Researcher: The site has a phenylalanine at the very end of a helix, between nonpolar neighbours and a charged loop. It belongs to a hydrogenase maturation protease from Hahella, and our binder is an 81-residue miniprotein.

Target: MRVGRFYMNGGLTLIIGYGNPGRQDDGLGPEFVRRVDDGNWQGVSTQVNYQLTVEDAVDIARYPRIIFVDATIEPSIATEQGFSFTPVGEASGQPFASHSLTPGSLMELARTLFDARAEAYILAISGYEFDQFEEKLSARAEANLLNALDYCRQWLQRHPVSELESHA

Starting binder: MSERERFGRVLFRIAIEAIEEFYERRLEYISDEELRRIIRRYIRRYRLSPRMAREIERMLFIFFALFLEQRRERRERERRR

In silico complex, binder last:
């Protein structure tokens, strides 16, 4: 199922949410995707992973646009709404390594081996509680998630992807 | 169809099919020789020049070596936690 042609709505944007839903706010990525699926967003396909995988490079090469969604605790999250939305670009700089995949290294792998042409973005959502085995977001993480969902939906509406930019 | 377009299509198709085989058979701890044998089996299904076949094998080997390394590492982490 995960390998092959699993696309919701057949969209031109692939949203990849990743993290551990069993570790409180580390479930922000997967929960983001669940909310997108429940909202029947047009023009998107979704994928949920515990972590980024090497085989994701194959799926990435099929789309003109990728959005990676993950939880973060880093101080670089500066918005009052509790998330950042930034392009994955030339700043990835690091040699790829299969066991330490980042959005940047994964895009480099897809580009190098499968001629991926996708533009890619990181939607990083601030989380606060990670230490307990519990399938529940903190109240603050929930608020940030809702803000990120609203922003992402509006952003996609304002930035449609042309089919001329797809790889298929 | 240009040679570059054919190269890309064959590479992509084999990658998808082989990924499915690795998942279905739970192939994680195989030697480099076994990996090359599997890749060559997929390549032989296509009528490719020897040059194109070698290049596709090279790229697929790099990809699947990384793929298998990540799967083994995930398995090891799960056993240690």
């Amino acid at each position: 199922m995960r390998v092959g042609r699993f696309y919701m709505n057949g969209g031109l944007t692939l949203i990849i949410g990743y993290g551990n839903p069993g570790r409180q706010d580390d479930g922000l990525g997967p929960e983001f995707v669940r909310r997108v699926d429940d909202g029947n967003w047009q023009g998107v396909s979704t994928q949920v992973n515990y972590q980024l995988t090497v085989e994701d490079a194959v799926d990435i090469a099929r789309y003109p646009r990728i959005i990676f969604v993950d939880a973060t605790i880093e101080p670089s999250i500066a918005t009052e709404q509790g998330f950042s939305f930034t392009p994955v670009g030339e700043a990835s700089g690091q040699p790829f390594a299969s066991h330490s995949l980042t959005p940047g290294s994964l895009m480099e792998l897809a580009r190098t081996l499968f001629d991926a042409r996708a533009e890619a973005y990181i939607l990083a959502i601030s989380g606060y509680e990670f230490d307990q085995f519990e399938e529940k977001l903190s109240a603050r993480a929930e608020a940030n998630l809702l803000n990120a969902l609203d922003y992402c939906r509006q952003w996609l509406q304002r930035h449609p992807v042309s089919e001329l930019e797809s790889h298929a | 169809m240009s040679e570059r377009e054919r190269f890309g299509r064959v590479l992509f198709r084999i990658a998808i099919e082989a990924i499915e085989e690795f998942y279905e058979r739970r192939l994680e701890y195989i030697s480099d020789e076994e990996l090359r044998r599997i890749i060559r089996r997929y390549i032989r299904r296509y009528r490719l020049s020897p040059r194109m076949a070698r290049e596709i094998e090279r790229m697929l080997f790099i990809f699947f070596a990384l793929f298998l390394e990540q799967r083994r590492e995930r398995r090891e982490r799960e056993r240690r936690r």

Modeller: That is the target's F114, and the binder faces the site with its first and third helices. Every structure and outcome here is computed, not measured.

Researcher: The first candidate carries E69K and Q70E. Binder E69 hydrogen-bonds to target S98, while Q70 bonds to the backbone of L52 and V54. Do they help, hurt or make no difference?

Modeller: They hurt predicted binding badly, and no reliable pose emerges. Glutamate lacks glutamine's hydrogen-bond donor, which may matter against backbone, but either mutation could be responsible.

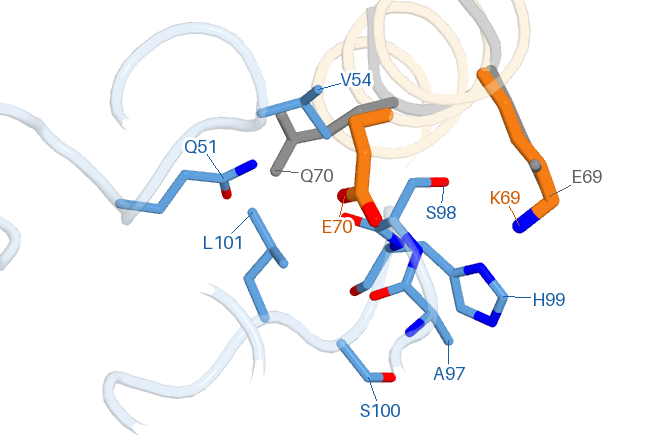
Q70E and E69K on the earlier pose near target V54 and S98, with old side chains gray, new ones orange and target residues blue. Only one of the repeated predictions is pictured each time, with dashes for its possible hydrogen bonds; the text counts only contacts that most of the models share.

Researcher: Next come Y23V, F67N and Q70Y. Y23 hydrogen-bonds to target E55, F67 rests against V54 and E55, and Q70 has those backbone bonds. Is this predicted to be a worse binder?

Modeller: Yes, much worse, and its placement is uncertain. Disturbing polar and nonpolar contacts together around V54 and E55 probably costs too much.

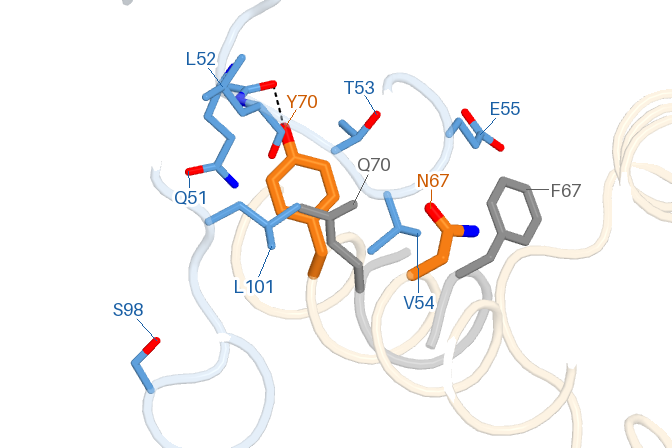
Q70Y and F67N near target L52, V54 and E55.

Researcher: Consider E20V with E73T. E20 has no lasting target contact, and E73 lies against H99. Is this a poorer binder in the predictions?

Modeller: Yes, far poorer, with no trustworthy pose. Threonine may not reach H99, and both new residues are beta-branched, which helices tolerate poorly.

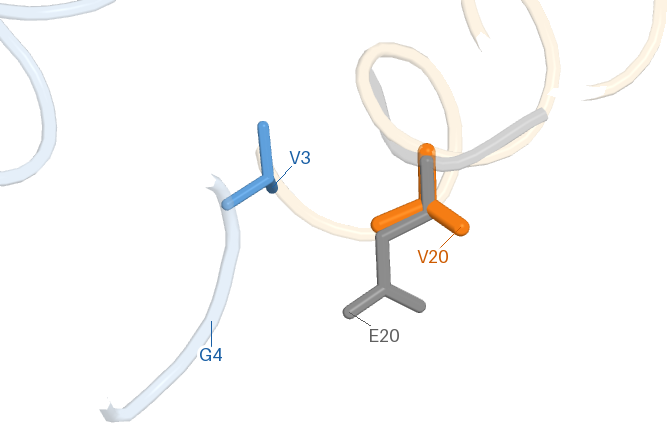
E20V on the earlier pose, with target V3 and G4.

Researcher: M59 sits against the target's L113. Is M59K an upgrade?

Modeller: Yes, a large predicted upgrade, making it the best design so far. K59 still touches L113 and adds a hydrogen bond to the T112 backbone, while binder I62 now meets L113 too. Lysine's carbon chain can stand in for methionine, and its amine likely suits an exposed carbonyl near the helix end.

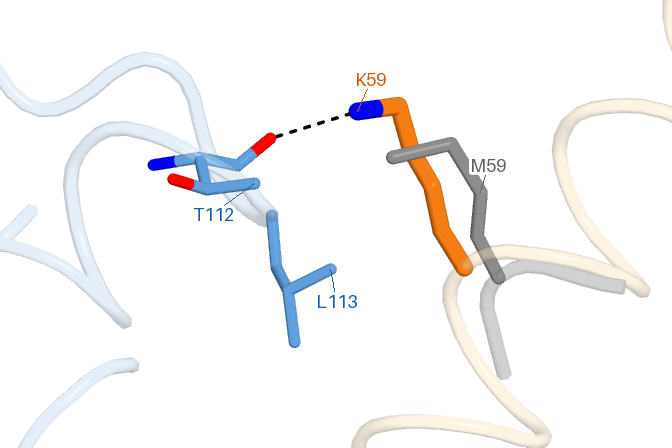
M59K beside target T112 and L113.

Researcher: Now rate R4H, F12L and E20D. R4 forms a salt bridge with target D115 but lies near the like-charged R117. F12 touches V58, A61, R62 and F114, and E20 has no regular partner.

Modeller: They help predicted binding, and all three are carried forward. H4 hydrogen-bonds to D115, L12 keeps those neighbours except R62, and D20 stays unengaged. Less repulsion or a neater fit could explain it, but the credit is shared.

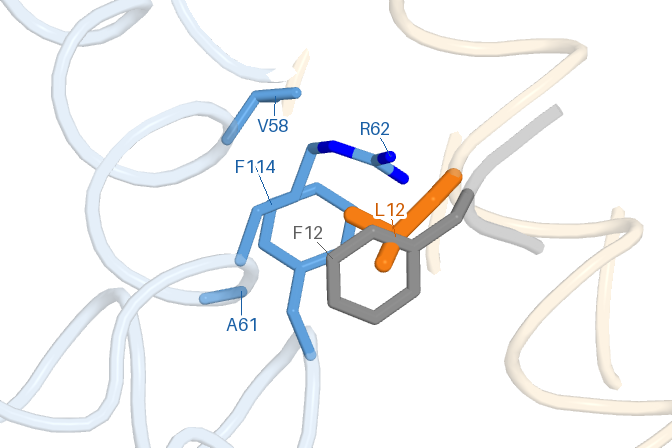
F12L among target V58, A61, R62 and F114.

Researcher: Y23 both lies against target E55 and hydrogen-bonds to it. Is modelled binding worse after Y23K?

Modeller: No, about the same, so tyrosine stays. K23 makes a salt bridge with E55, apparently trading one adequate polar contact for another.

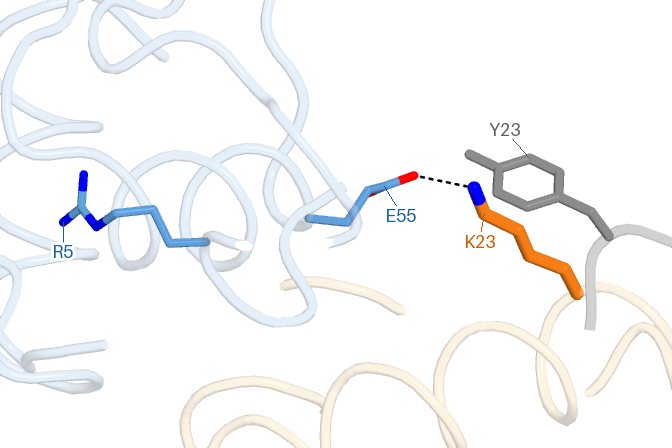
Y23K near target E55 and R5.

Researcher: Take F63V, R74K and R77A. F63 contacts target V54, E55, V58, L113 and F114. R74 grazes Y50, Q51 and T53, and R77 currently has no steady partner. Is this candidate expected to be poorer than the best design so far?

Modeller: Yes, far poorer, without a dependable pose. I suspect valine cannot span the patch that the ring covers, though the arginine mutations may contribute.

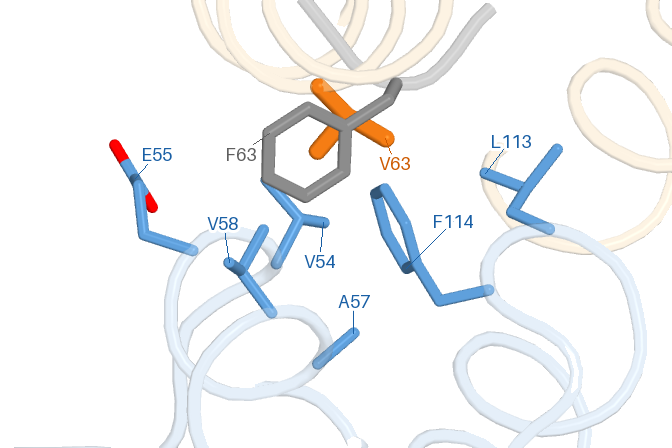
F63V facing target V54, V58, L113 and F114.

Researcher: What about I16V, Y23F and I62V? I16 leans on target V58, Y23 bonds to E55, and I62 touches L113. An upgrade?

Modeller: No, a steep predicted downgrade. V62 keeps L113, but V16 only brushes V58 and R62, and F23, lacking the hydroxyl, scarcely meets E55. Binder I19 loses E55 too. Several small losses probably add up.

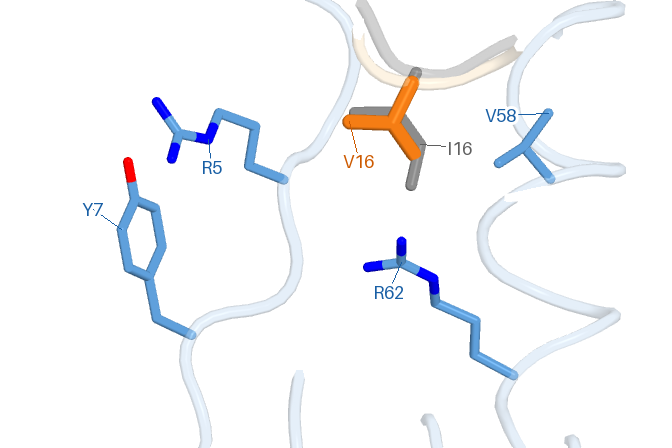
I16V near target V58 and R62.

Researcher: Rate L11F, I16H and R74Y. L11 rests on target F114 and I16 on V58, while R74 skims the loop around Q51.

Modeller: They hurt greatly in the prediction. F11 keeps F114, but H16 leaves V58 and only grazes R62, and Y74 finds no stable partner. K59's backbone bond and F67's contact with V54 also go. Polar histidine may suit V58 poorly, or the larger F11 may displace its neighbours.

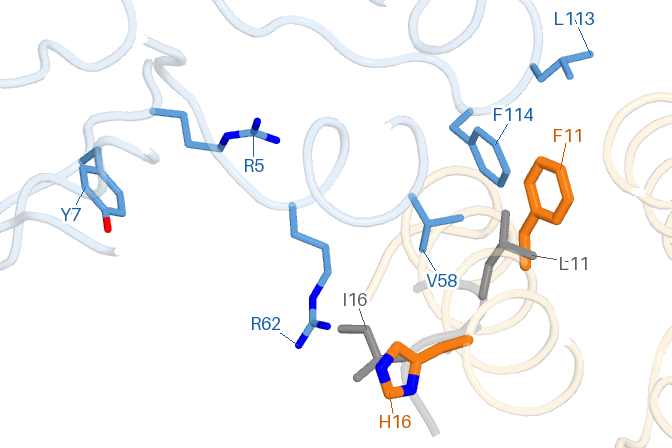
I16H and L11F near target V58, R62 and F114.

Researcher: A15 also touches the target's F114. Is the binder predicted to be worse after A15G?

Modeller: Yes, worse. G15 loses that contact, although binder L60 picks one up with F114. The methyl group likely fills a small space against the ring, and glycine also tends to loosen helices.

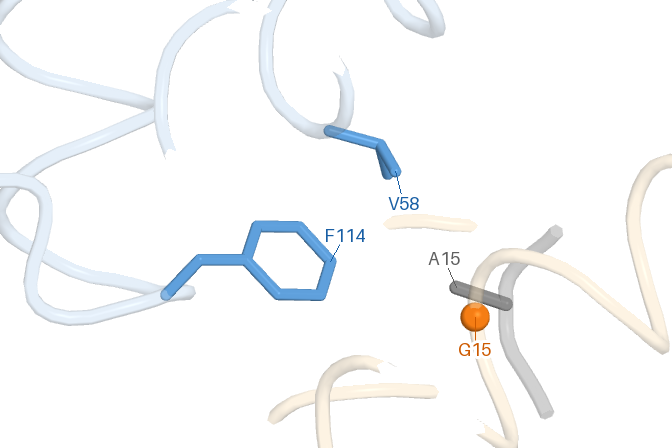
A15G near target F114 and V58.

Researcher: The next candidate has G8K and R74M. G8 makes no consistent contact, and R74 only brushes the Q51 loop. Is it a poorer binder in the model?

Modeller: No, it is predicted to bind better and becomes the best design so far. K8 hydrogen-bonds to the backbone of target D115, M74 settles against Q51, and H4 now also lies against D115. Both ends of the interface gain contacts, so either mutation could account for it.

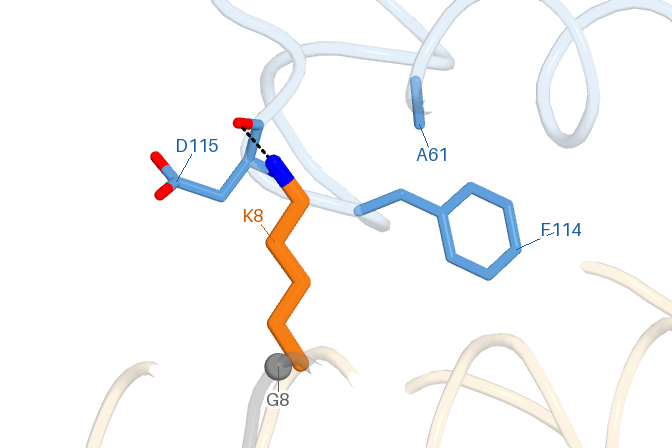
G8K near target A61, F114 and D115.

Researcher: F63 spans the patch from target V54 to F114, and E73 touches H99 and bonds to its backbone. Is F63A with E73Y an upgrade?

Modeller: No, a large predicted downgrade, and the pose moves. A63 reaches only L113, Y73 has no lasting contact, and H4, A15 and Y23 lose packing. As with valine, a small residue at 63 probably leaves the centre unsupported, though neither mutation is isolated.

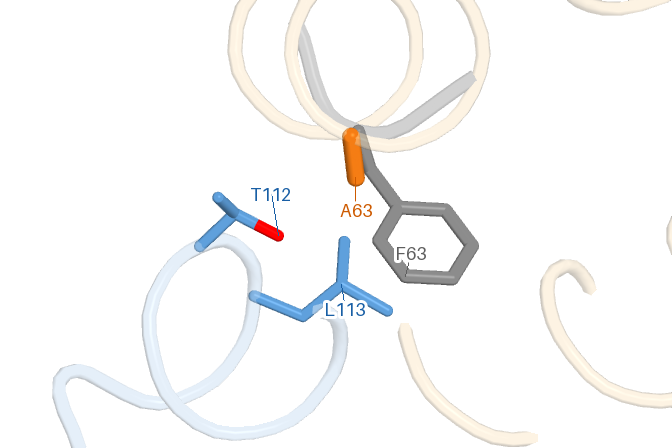
F63A near target T112 and L113, with the old binder laid onto the new pose.

Researcher: K8 bonds to the target's D115 backbone. How does K8I rate?

Modeller: Neutral for predicted binding, so lysine stays. I8 lies against F114 and D115, while H4 loses its packing on D115. Nonpolar contact seems to compensate for the hydrogen bond.

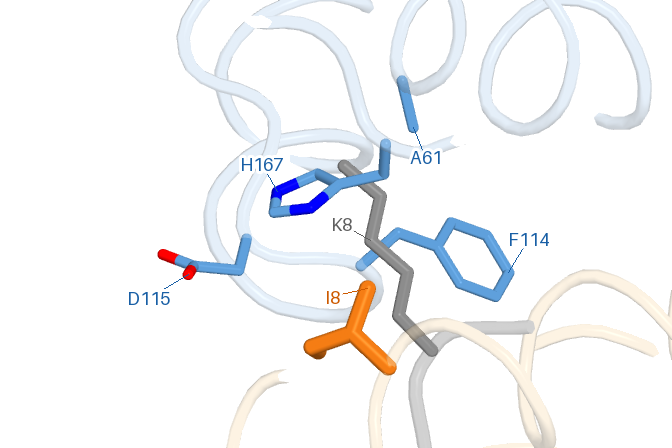
K8I near target F114 and D115.

Researcher: Now A15G comes with L66I. A15 touches target F114, and L66 touches V54 and F96. Is computed binding worse?

Modeller: Yes, worse. I66 keeps both partners and binder I19 gains V58, but G15 again loses F114. Since A15G hurts alone, it is the likelier cause.

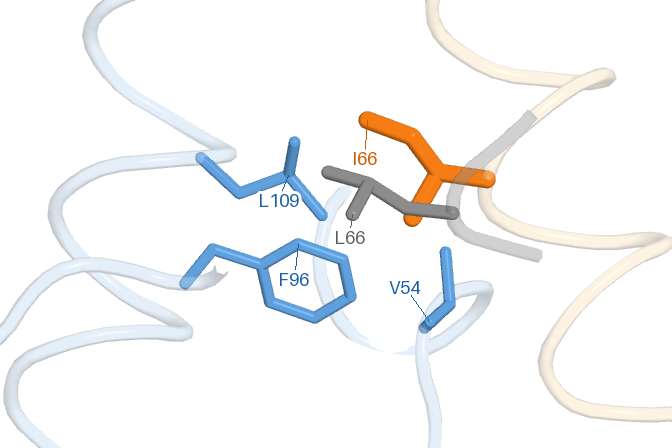
L66I among target V54, F96 and L109.

Researcher: E69 now makes only glancing contact with target S98. Is the E69Q candidate expected to be a poorer binder?

Modeller: No, equivalent in the prediction, and it is not kept. Q69 grazes S98 too, suggesting that the negative charge matters little. I19 loses E55 and L66 loses F96, without evident cost.

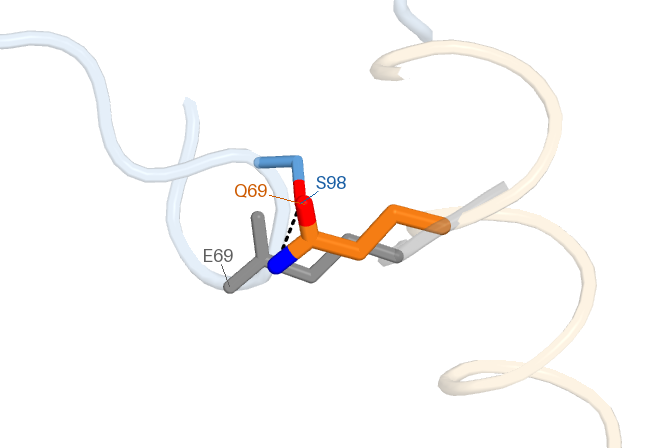
E69Q beside target S98.

Researcher: Which design is best overall?

Modeller: The one carrying R4H, G8K, F12L, E20D, M59K and R74M. It is predicted to bind far better than the start, with a confidently modelled interface.

Final binder: MSEHERFKRVLLRIAIEAIDEFYERRLEYISDEELRRIIRRYIRRYRLSPRMAREIERKLFIFFALFLEQRREMRERERRR

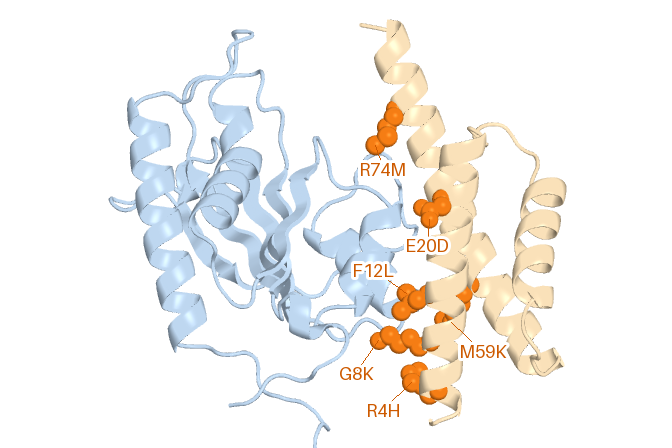
The final complex, with the target pale blue, the binder pale orange and the mutated side chains as orange spheres.

Researcher: What does this target want from a binder?

Modeller: The predictions favor nonpolar cover over target V54, V58, L113 and F114: a large ring at binder position 63, alanine at 15, and hydrophobic residues at 11, 12, 16, 62, 66 and 67. Around that core they favor hydrogen bonds, most clearly from K59 to the T112 backbone. Q70 and E73 also bond to target backbone, and H4 to D115. Position 23 accepts tyrosine or lysine against E55, and position 8 lysine or isoleucine.

They disfavor glycine at 15. Shrinking F63 or replacing I16, Q70 or E73 also looks risky, though that evidence comes only from combined mutations.